# A nanobody against a DUF6950 domain-containing protein

The starting design was a 118-residue nanobody (VHH) that sat with its CDR3 against a largely loop-built surface of the target, a DUF6950 domain-containing protein from Alphaproteobacteria.

Target sequence: MSELIRRAEATRRTINKYRARPFDWKTRSTCIHMARSHLRNMGHKPPSVPDFRSAVGARRALAKTGFDSLTALLDSLLPRIAPAEMLVGDIAILPGDEGMEGIVISAGGKLIGYNEDAPDGVKPLMALVPLPAAWRA

Starting design: QWQLVESGGGLVQAGGSLRLSCTASGFTVRKYGTGWYRQTAGNEREWVAFIFSDGLIFYADSVKGRFTISRDNAKNTVYLQMNSLKPEDTAVYYCATFRTQFRVGLSWGQGTPVTVSS

Predicted structure:
């Protein structure tokens, strides 16, 4: 009970920070930056995000850390769970090119993330898709 | 310009079969995930089936064992084979390509209506 309240409050803090931050590499407002900020809000100590300024730069930075996908990076940081077992504050991956996957956060039965059709900040996912992977954050 | 065009919908009796097609232009279906969705009047679109770029396939519980999604890369087309159709399958069927690159991107077709009579 109190654990779910703490998870909900940390998740609200993350969403409040990013719902008014357009997706932008140069202002460090991407799903990667959101995910790191969220992990800190949840009580984790994730590594710093390198100073990349583009999708290509992010992909190169990921490769330099020894991972060829965001899925592989998340596997190194958090326990894998079945997507059906997600709690508020848990993290999932959307389908996409390896190293360019979208990261989303579970909030109240919805998935919150960046969406190209609504560029002003993070929003609930417009359509449900099967999730390739999820993690307990 | 990315376009998806659905075809193959129509009227069919319960127990019958239809094959829907989703033909893409402006991109190759092999590189992106593609899914089928359906919508009845007054309701939100419901996910039906999905094929990932690597070929992994998932179905909604309501259609497992009856529907089959497949992809023909040479024709740049994704199919939905619908067998053992029920009146509850009546809907407008849409295909969508999921082109996420760090943020969600979806391209939709215009839809093809399917009516299953009892």
């Amino acid at each position: 009970m109190s654990e779910l309240i703490r998870r909900a409050e940390a998740t609200r803090r993350t969403i409040n920070k990013y719902r008014a931050r357009p997706f932008d590499w140069k202002t460090r407002s991407t799903c990667i930056h959101m995910a790191r900020s969220h992990l800190r809000n949840m009580g984790h100590k994730p590594p710093s995000v390198p100073d990349f300024r583009s999708a290509v730069g992010a992909r190169r930075a990921l490769a330099k850390t020894g991972f060829d996908s965001l899925t592989a990076l998340l596997d190194s940081l958090l326990p894998r769970i079945a997507p059906a077992e997600m709690l508020v504050g848990d993290i999932a991956i959307l389908p996409g090119d390896e190293g360019m996957e979208g990261i989303v956060i579970s909030a109240g039965g919805k998935l919150i993330g960046y969406n190209e059709d609504a560029p002003d900040g993070v929003k609930p996912l417009m359509a449900l898709v099967p999730l390739p992977a999820a993690w307990r954050a | 310009q990315w376009q998806l065009v659905e075809s193959g919908g129509g009227l069919v009796q319960a127990g019958g079969s239809l094959r829907l097609s989703c033909t893409a232009s402006g991109f190759t279906v092999r590189k992106y995930g593609t899914g089928w969705y359906r919508q009845t009047a007054g309701n939100e679109r419901e996910w039906v089936a999905f094929i990932f770029s690597d070929g992994l396939i998932f179905y909604a519980d309501s259609v497992k064992g009856r529907f089959t999604i497949s992809r023909d890369n040479a024709k740049n087309t994704v199919y939905l084979q619908m067998n053992s159709l029920k009146p509850e399958d009546t809907a407008v069927y849409y295909c969508a390509t999921f082109r996420t690159q760090f943020r969600v991107g979806l391209s939709w077709g215009q839809g093809t209506p399917v009516t299953v009579s009892s």

All structures and outcomes here were computed from models of the interface, not measured. Residues are numbered sequentially along each chain, not by an antibody scheme.

In CDR3, binder F102 lay among hydrophobic target residues including F23, W25, I32, L70 and M100, while binder V104 formed backbone hydrogen bonds with target Y114 and E116. Binder W47, F50, F52, F58 and F98 covered a proline-rich patch made of target P95, V129, P130 and P132. Each trial made one mutation in the best binder so far, called the parent.

## CDR3 and the target loops around D97 and E116

Trial 1 evaluated T to G at position 100, and the result was a tighter predicted binder than the parent. The threonine had only grazed the target between L94 and G102, whereas glycine hydrogen-bonded through its backbone to target D97. Having no side chain, glycine probably let the main chain approach closely or adopt angles that other residues find difficult. The mutation was carried forward.

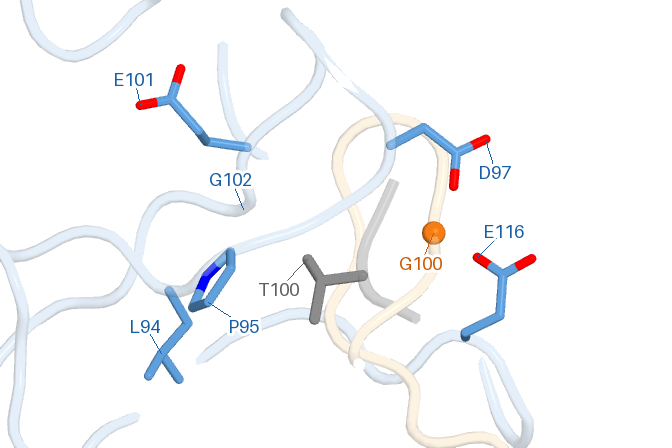
T to G at position 100, with the old side chain in gray, the new residue in orange and target residues, including P95, D97 and E101, in blue. Throughout, dashed lines are the polar contacts of just the one model drawn; the text counts only contacts that most of the models share.

Under V to F at position 104, in trial 2, the predicted interaction was strongly disfavored. Valine had rested against target L94 and L125 while its backbone paired with target Y114 and E116. The variant could not be placed reliably, but a plausible inference is that the ring was too large to fit without disturbing that pairing.

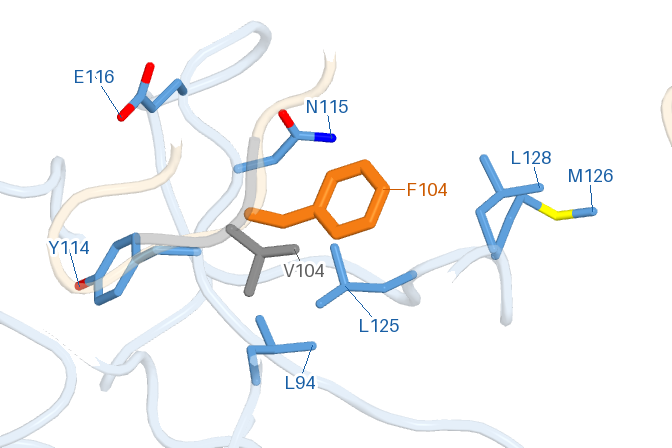
V to F at position 104, with target L94, Y114, E116 and L125.

What G to D at position 100 did in trial 3 was sharply reduce predicted binding. No dependable bound arrangement emerged to compare with glycine's hydrogen bonds to target D97. Aspartate may have crowded that close approach, and it would also have brought a negative charge toward an acidic loop.

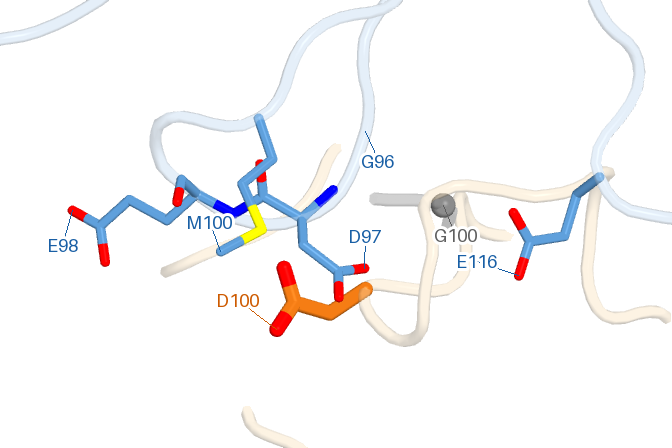
G to D at position 100, laid onto the parent's pose, with target D97, E98 and E116.

In trial 4, G to I at position 105 was marked by a large loss of predicted affinity. Glycine had only brushed target E116, and the variant's placement was uncertain, so contacts explained little. A branched side chain may have lacked room or restricted the shape of the loop.

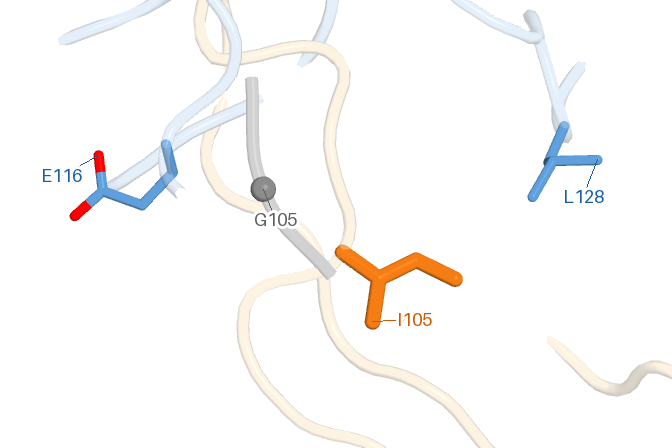
G to I at position 105, laid onto the parent's pose, with target E116 and L128.

I'd call Q to F at position 101, trial 5, a heavy loser for predicted binding. Glutamine had lain against target A55, D97 and M100, while the phenylalanine variant gave no trustworthy complex. A rigid, bulky ring perhaps suited this partly polar spot less well than a flexible amide. The parent kept its glutamine.

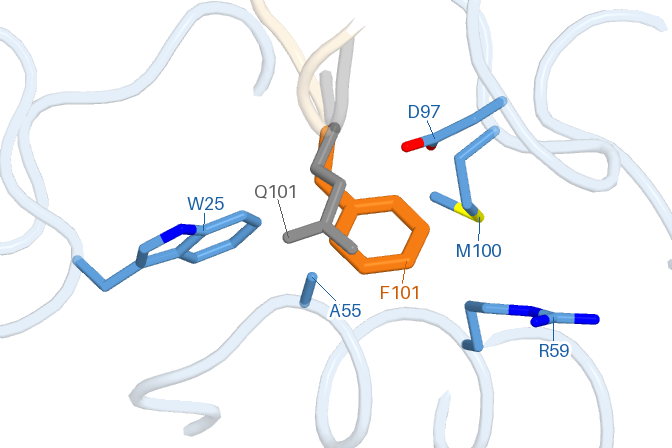
Q to F at position 101, with target A55, D97 and M100.

## CDR1 and CDR2 at the proline-rich patch

Predicted binding under G to A at position 33, in trial 6, was greatly improved. This CDR1 glycine had made no consistent target contact, but alanine's methyl group reached target P95, whose ring offers a small nonpolar surface. Contacts also shifted nearby: binder W47 gained target V129, and binder F50 traded target V129 for P130. The methyl probably filled a small gap and may also have steadied the backbone. A33 joined G100 in the parent.

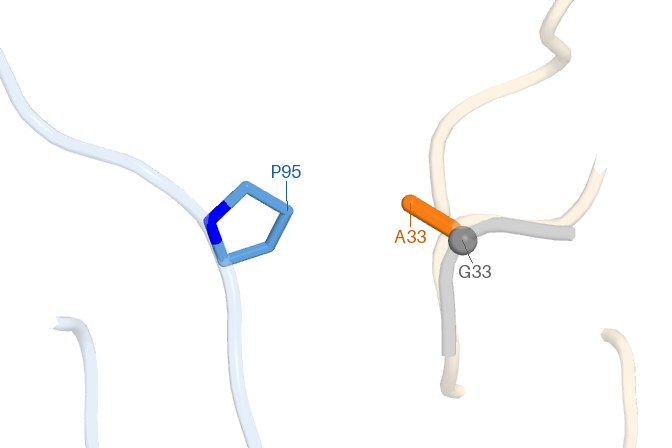
G to A at position 33, with target P95.

Trial 7 evaluated L to R at position 56, and the variant was predicted to bind about as tightly as the parent. The CDR2 leucine had no lasting contact with the target. Arginine leaned on target P132 and hydrogen-bonded to its backbone, but also came close to the positively charged target R80. The new contacts and the repulsion may have cancelled out, and leucine stayed.

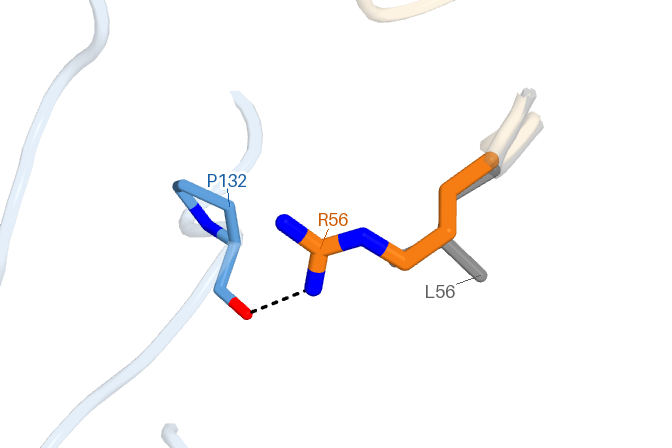
L to R at position 56, with target P132.

With A to F at position 33, in trial 8, the modelled interaction was disfavored. The ring touched target P95, as alanine had, but binder K31 lost its salt bridge to target E98, and binder Y32 and F98 lost contact with target G96 and L94, respectively. The extra bulk seemed to push neighboring residues away without gaining a new partner. Alanine, larger than glycine but still compact, was retained.

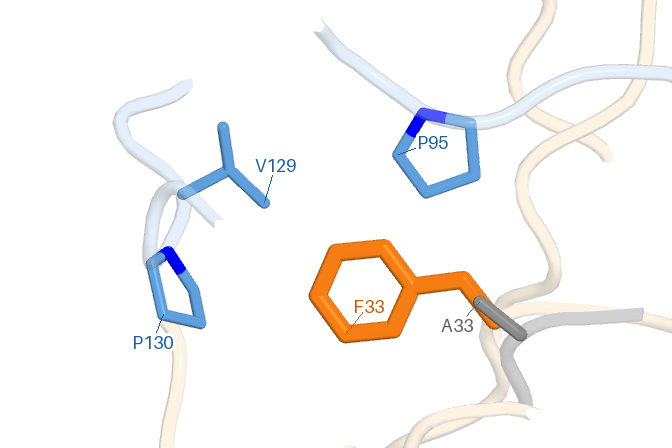
A to F at position 33, with target P95, V129 and P130.

## CDR3 on either side of F102

What Q to A at position 101 did in trial 9 was leave predicted binding essentially as it was. Alanine only skimmed target A55, D97 and M100, where glutamine had packed, and a backbone hydrogen bond to target E116 was no longer seen. Those contacts apparently contributed little. Read alongside trial 5, this suggested that the position tolerated trimming far better than an aromatic ring. The parent was unchanged.

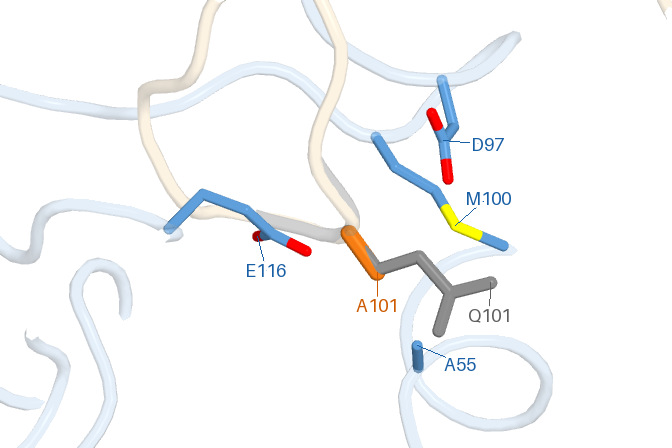
Q to A at position 101, with target A55, D97, M100 and E116.

In trial 10, G to T at position 100 was rated as strongly affinity-reducing in the prediction. The restored threonine hydrogen-bonded to the backbone of target P95 and touched target G96, but these contacts replaced glycine's bonds to target D97. Binder Y32, F98 and Q101 also lost packing. This agreed with trial 1 and suggested that a new hydrogen bond could not make up for a less well seated loop.

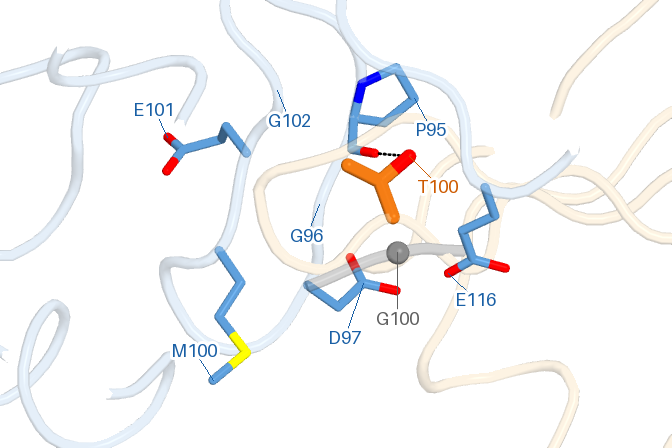
G to T at position 100, with target P95, G96 and D97.

I'd call G to H at position 105, trial 11, a major setback for computed binding. Histidine packed against and hydrogen-bonded to target E116, which glycine had hardly reached. Although some packing was gained elsewhere, binder G100 lost its backbone pairing with target D97, and binder Y32 and Q101 lost contacts too. Together with the isoleucine result, this suggested that a bulky residue here disturbed the fit of CDR3. Glycine stayed.

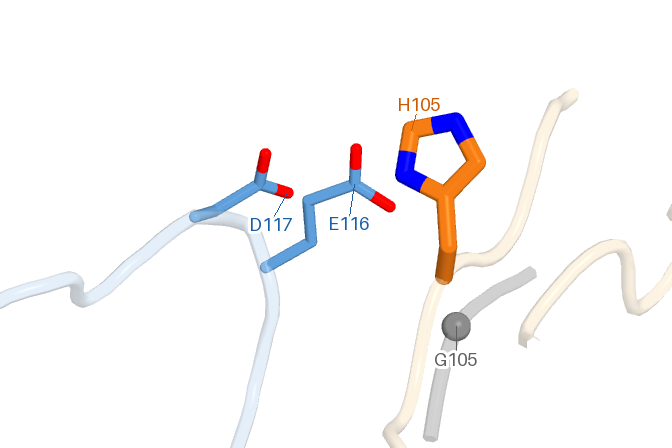
G to H at position 105, with target E116 and D117.

## The surface around P130 and the pocket around W25 on the target

Predicted binding under F to W at position 58, in trial 12, was severely impaired. This CDR2 phenylalanine had covered target P130, L131 and P132, whereas tryptophan made only glancing contact with the latter two. The salt bridge from binder K31 to target E98 disappeared, although one formed between binder R99 and target E116. The larger indole probably could not settle into the same space, and it was not kept.

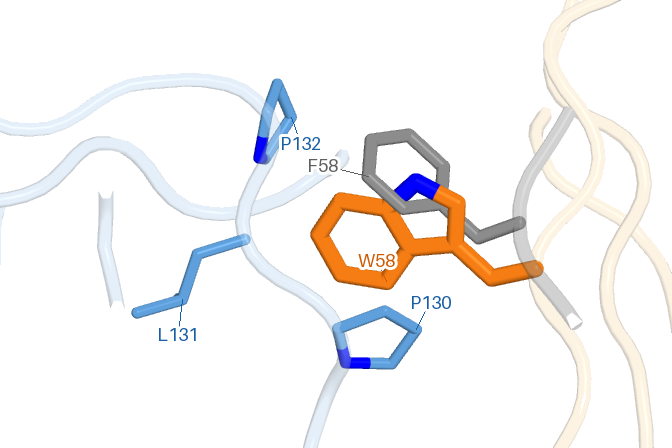
F to W at position 58, with target P130, L131 and P132.

Trial 13 evaluated F to R at position 102, and the result was a far looser predicted binder than the parent. Phenylalanine had nestled among target F23, W25, I32, A55, A58, R59, L70 and M100, pairing its backbone with the last of these. The variant had no reliable placement, plausibly because burying a charge in such a hydrophobic pocket is costly.

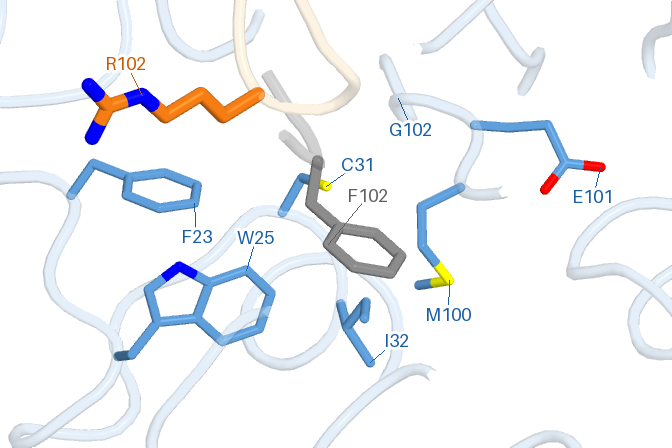
F to R at position 102, with target F23, W25, I32 and M100.

Under F to L at position 58, in trial 14, the predicted interaction was favored. Leucine kept the contact with target P130 and gave up target L131 and P132, while binder L56 now reached target P132. A smaller hydrophobic side chain may have let CDR2 settle more comfortably, which would also fit the tryptophan result. The mutation was carried forward.

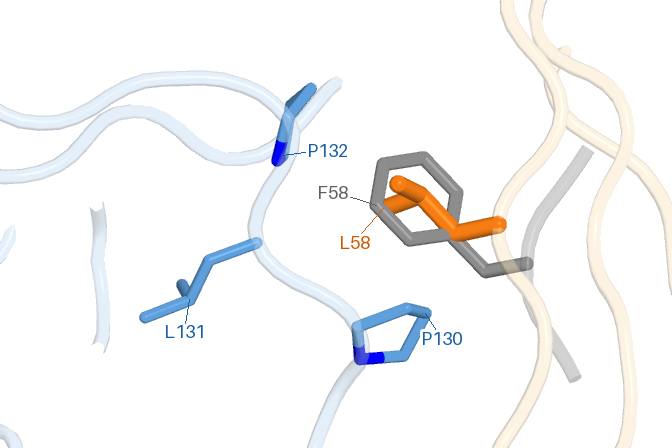
F to L at position 58, with target P130, L131 and P132.

What F to R at position 102 did in trial 15, now in the parent carrying L58, was again cut predicted binding sharply. The ring had still occupied the pocket lined by target F23, W25, I32 and L70, and the arginine variant again could not be positioned with confidence. The change in CDR2 had apparently not eased the pocket's preference for a nonpolar occupant.

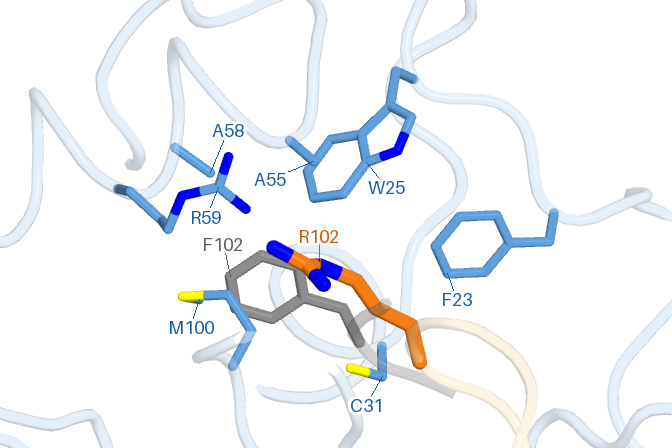
F to R at position 102, with target F23, W25, A55 and M100.

In trial 16, G to K at position 100 was marked by a steep fall in predicted affinity. Lysine lay against target E116 in place of glycine's hydrogen bonds to target D97. Binder R99 gained a salt bridge to target E116, but binder K31 lost its own to target E98, and binder A33 left target P95. Since neutral, negative and positive side chains all fared worse than glycine, space or backbone geometry was a likelier cause than charge.

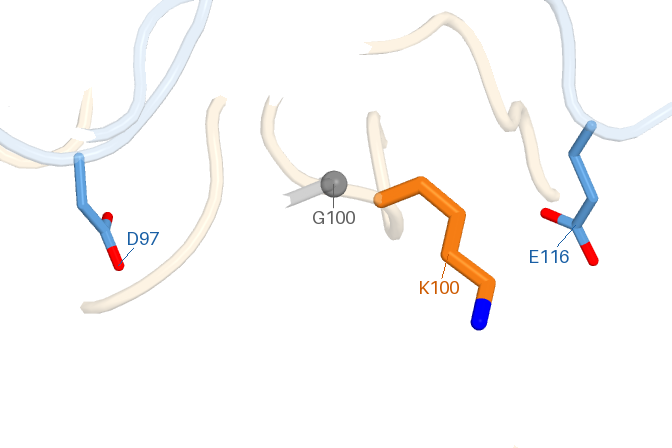
G to K at position 100, with target D97 and E116.

## The whole interface

The best design combined G to A at position 33, F to L at position 58 and T to G at position 100. It was predicted to bind far better than the starting design, and its interface was modelled with confidence.

Final design: QWQLVESGGGLVQAGGSLRLSCTASGFTVRKYATGWYRQTAGNEREWVAFIFSDGLILYADSVKGRFTISRDNAKNTVYLQMNSLKPEDTAVYYCATFRGQFRVGLSWGQGTPVTVSS

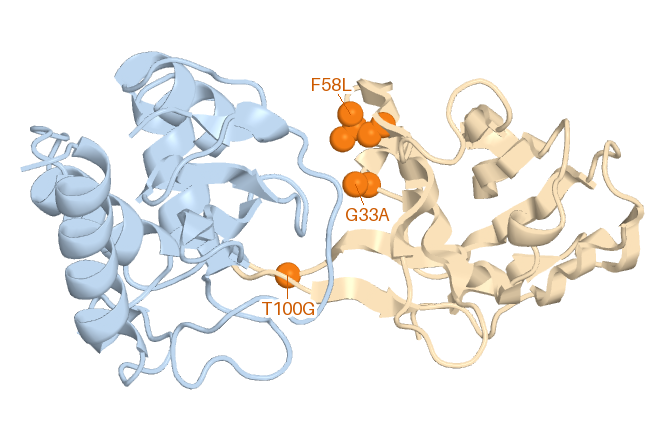
The whole final complex, with the target in pale blue, the binder in pale orange and the side chains that differ from the start as orange spheres.

Against this target, the predictions favored a CDR3 that lay close enough to pair backbones: binder G100 with target D97, binder F102 with target M100, and binder V104 with target Y114 and E116. Among the residues tried, that meant glycine at binder positions 100 and 105, phenylalanine at 102 to fill the hydrophobic pocket, and compact valine at 104. Position 101 accepted either glutamine or alanine.

On the proline-rich patch, the predictions favored modest nonpolar side chains among the binder's existing aromatics, with alanine at 33 against target P95 and leucine at 58 against target P130. Binder position 56 tolerated leucine or arginine. Binder K31 and R103 formed salt bridges with target E98 and E116, though no trial tested their worth. The changes to avoid, by these predictions, were a side chain at binder position 100, a positive charge at 102, and bulkier residues than the final design's at 33, 58, 101, 104 or 105, even when they offered a new contact.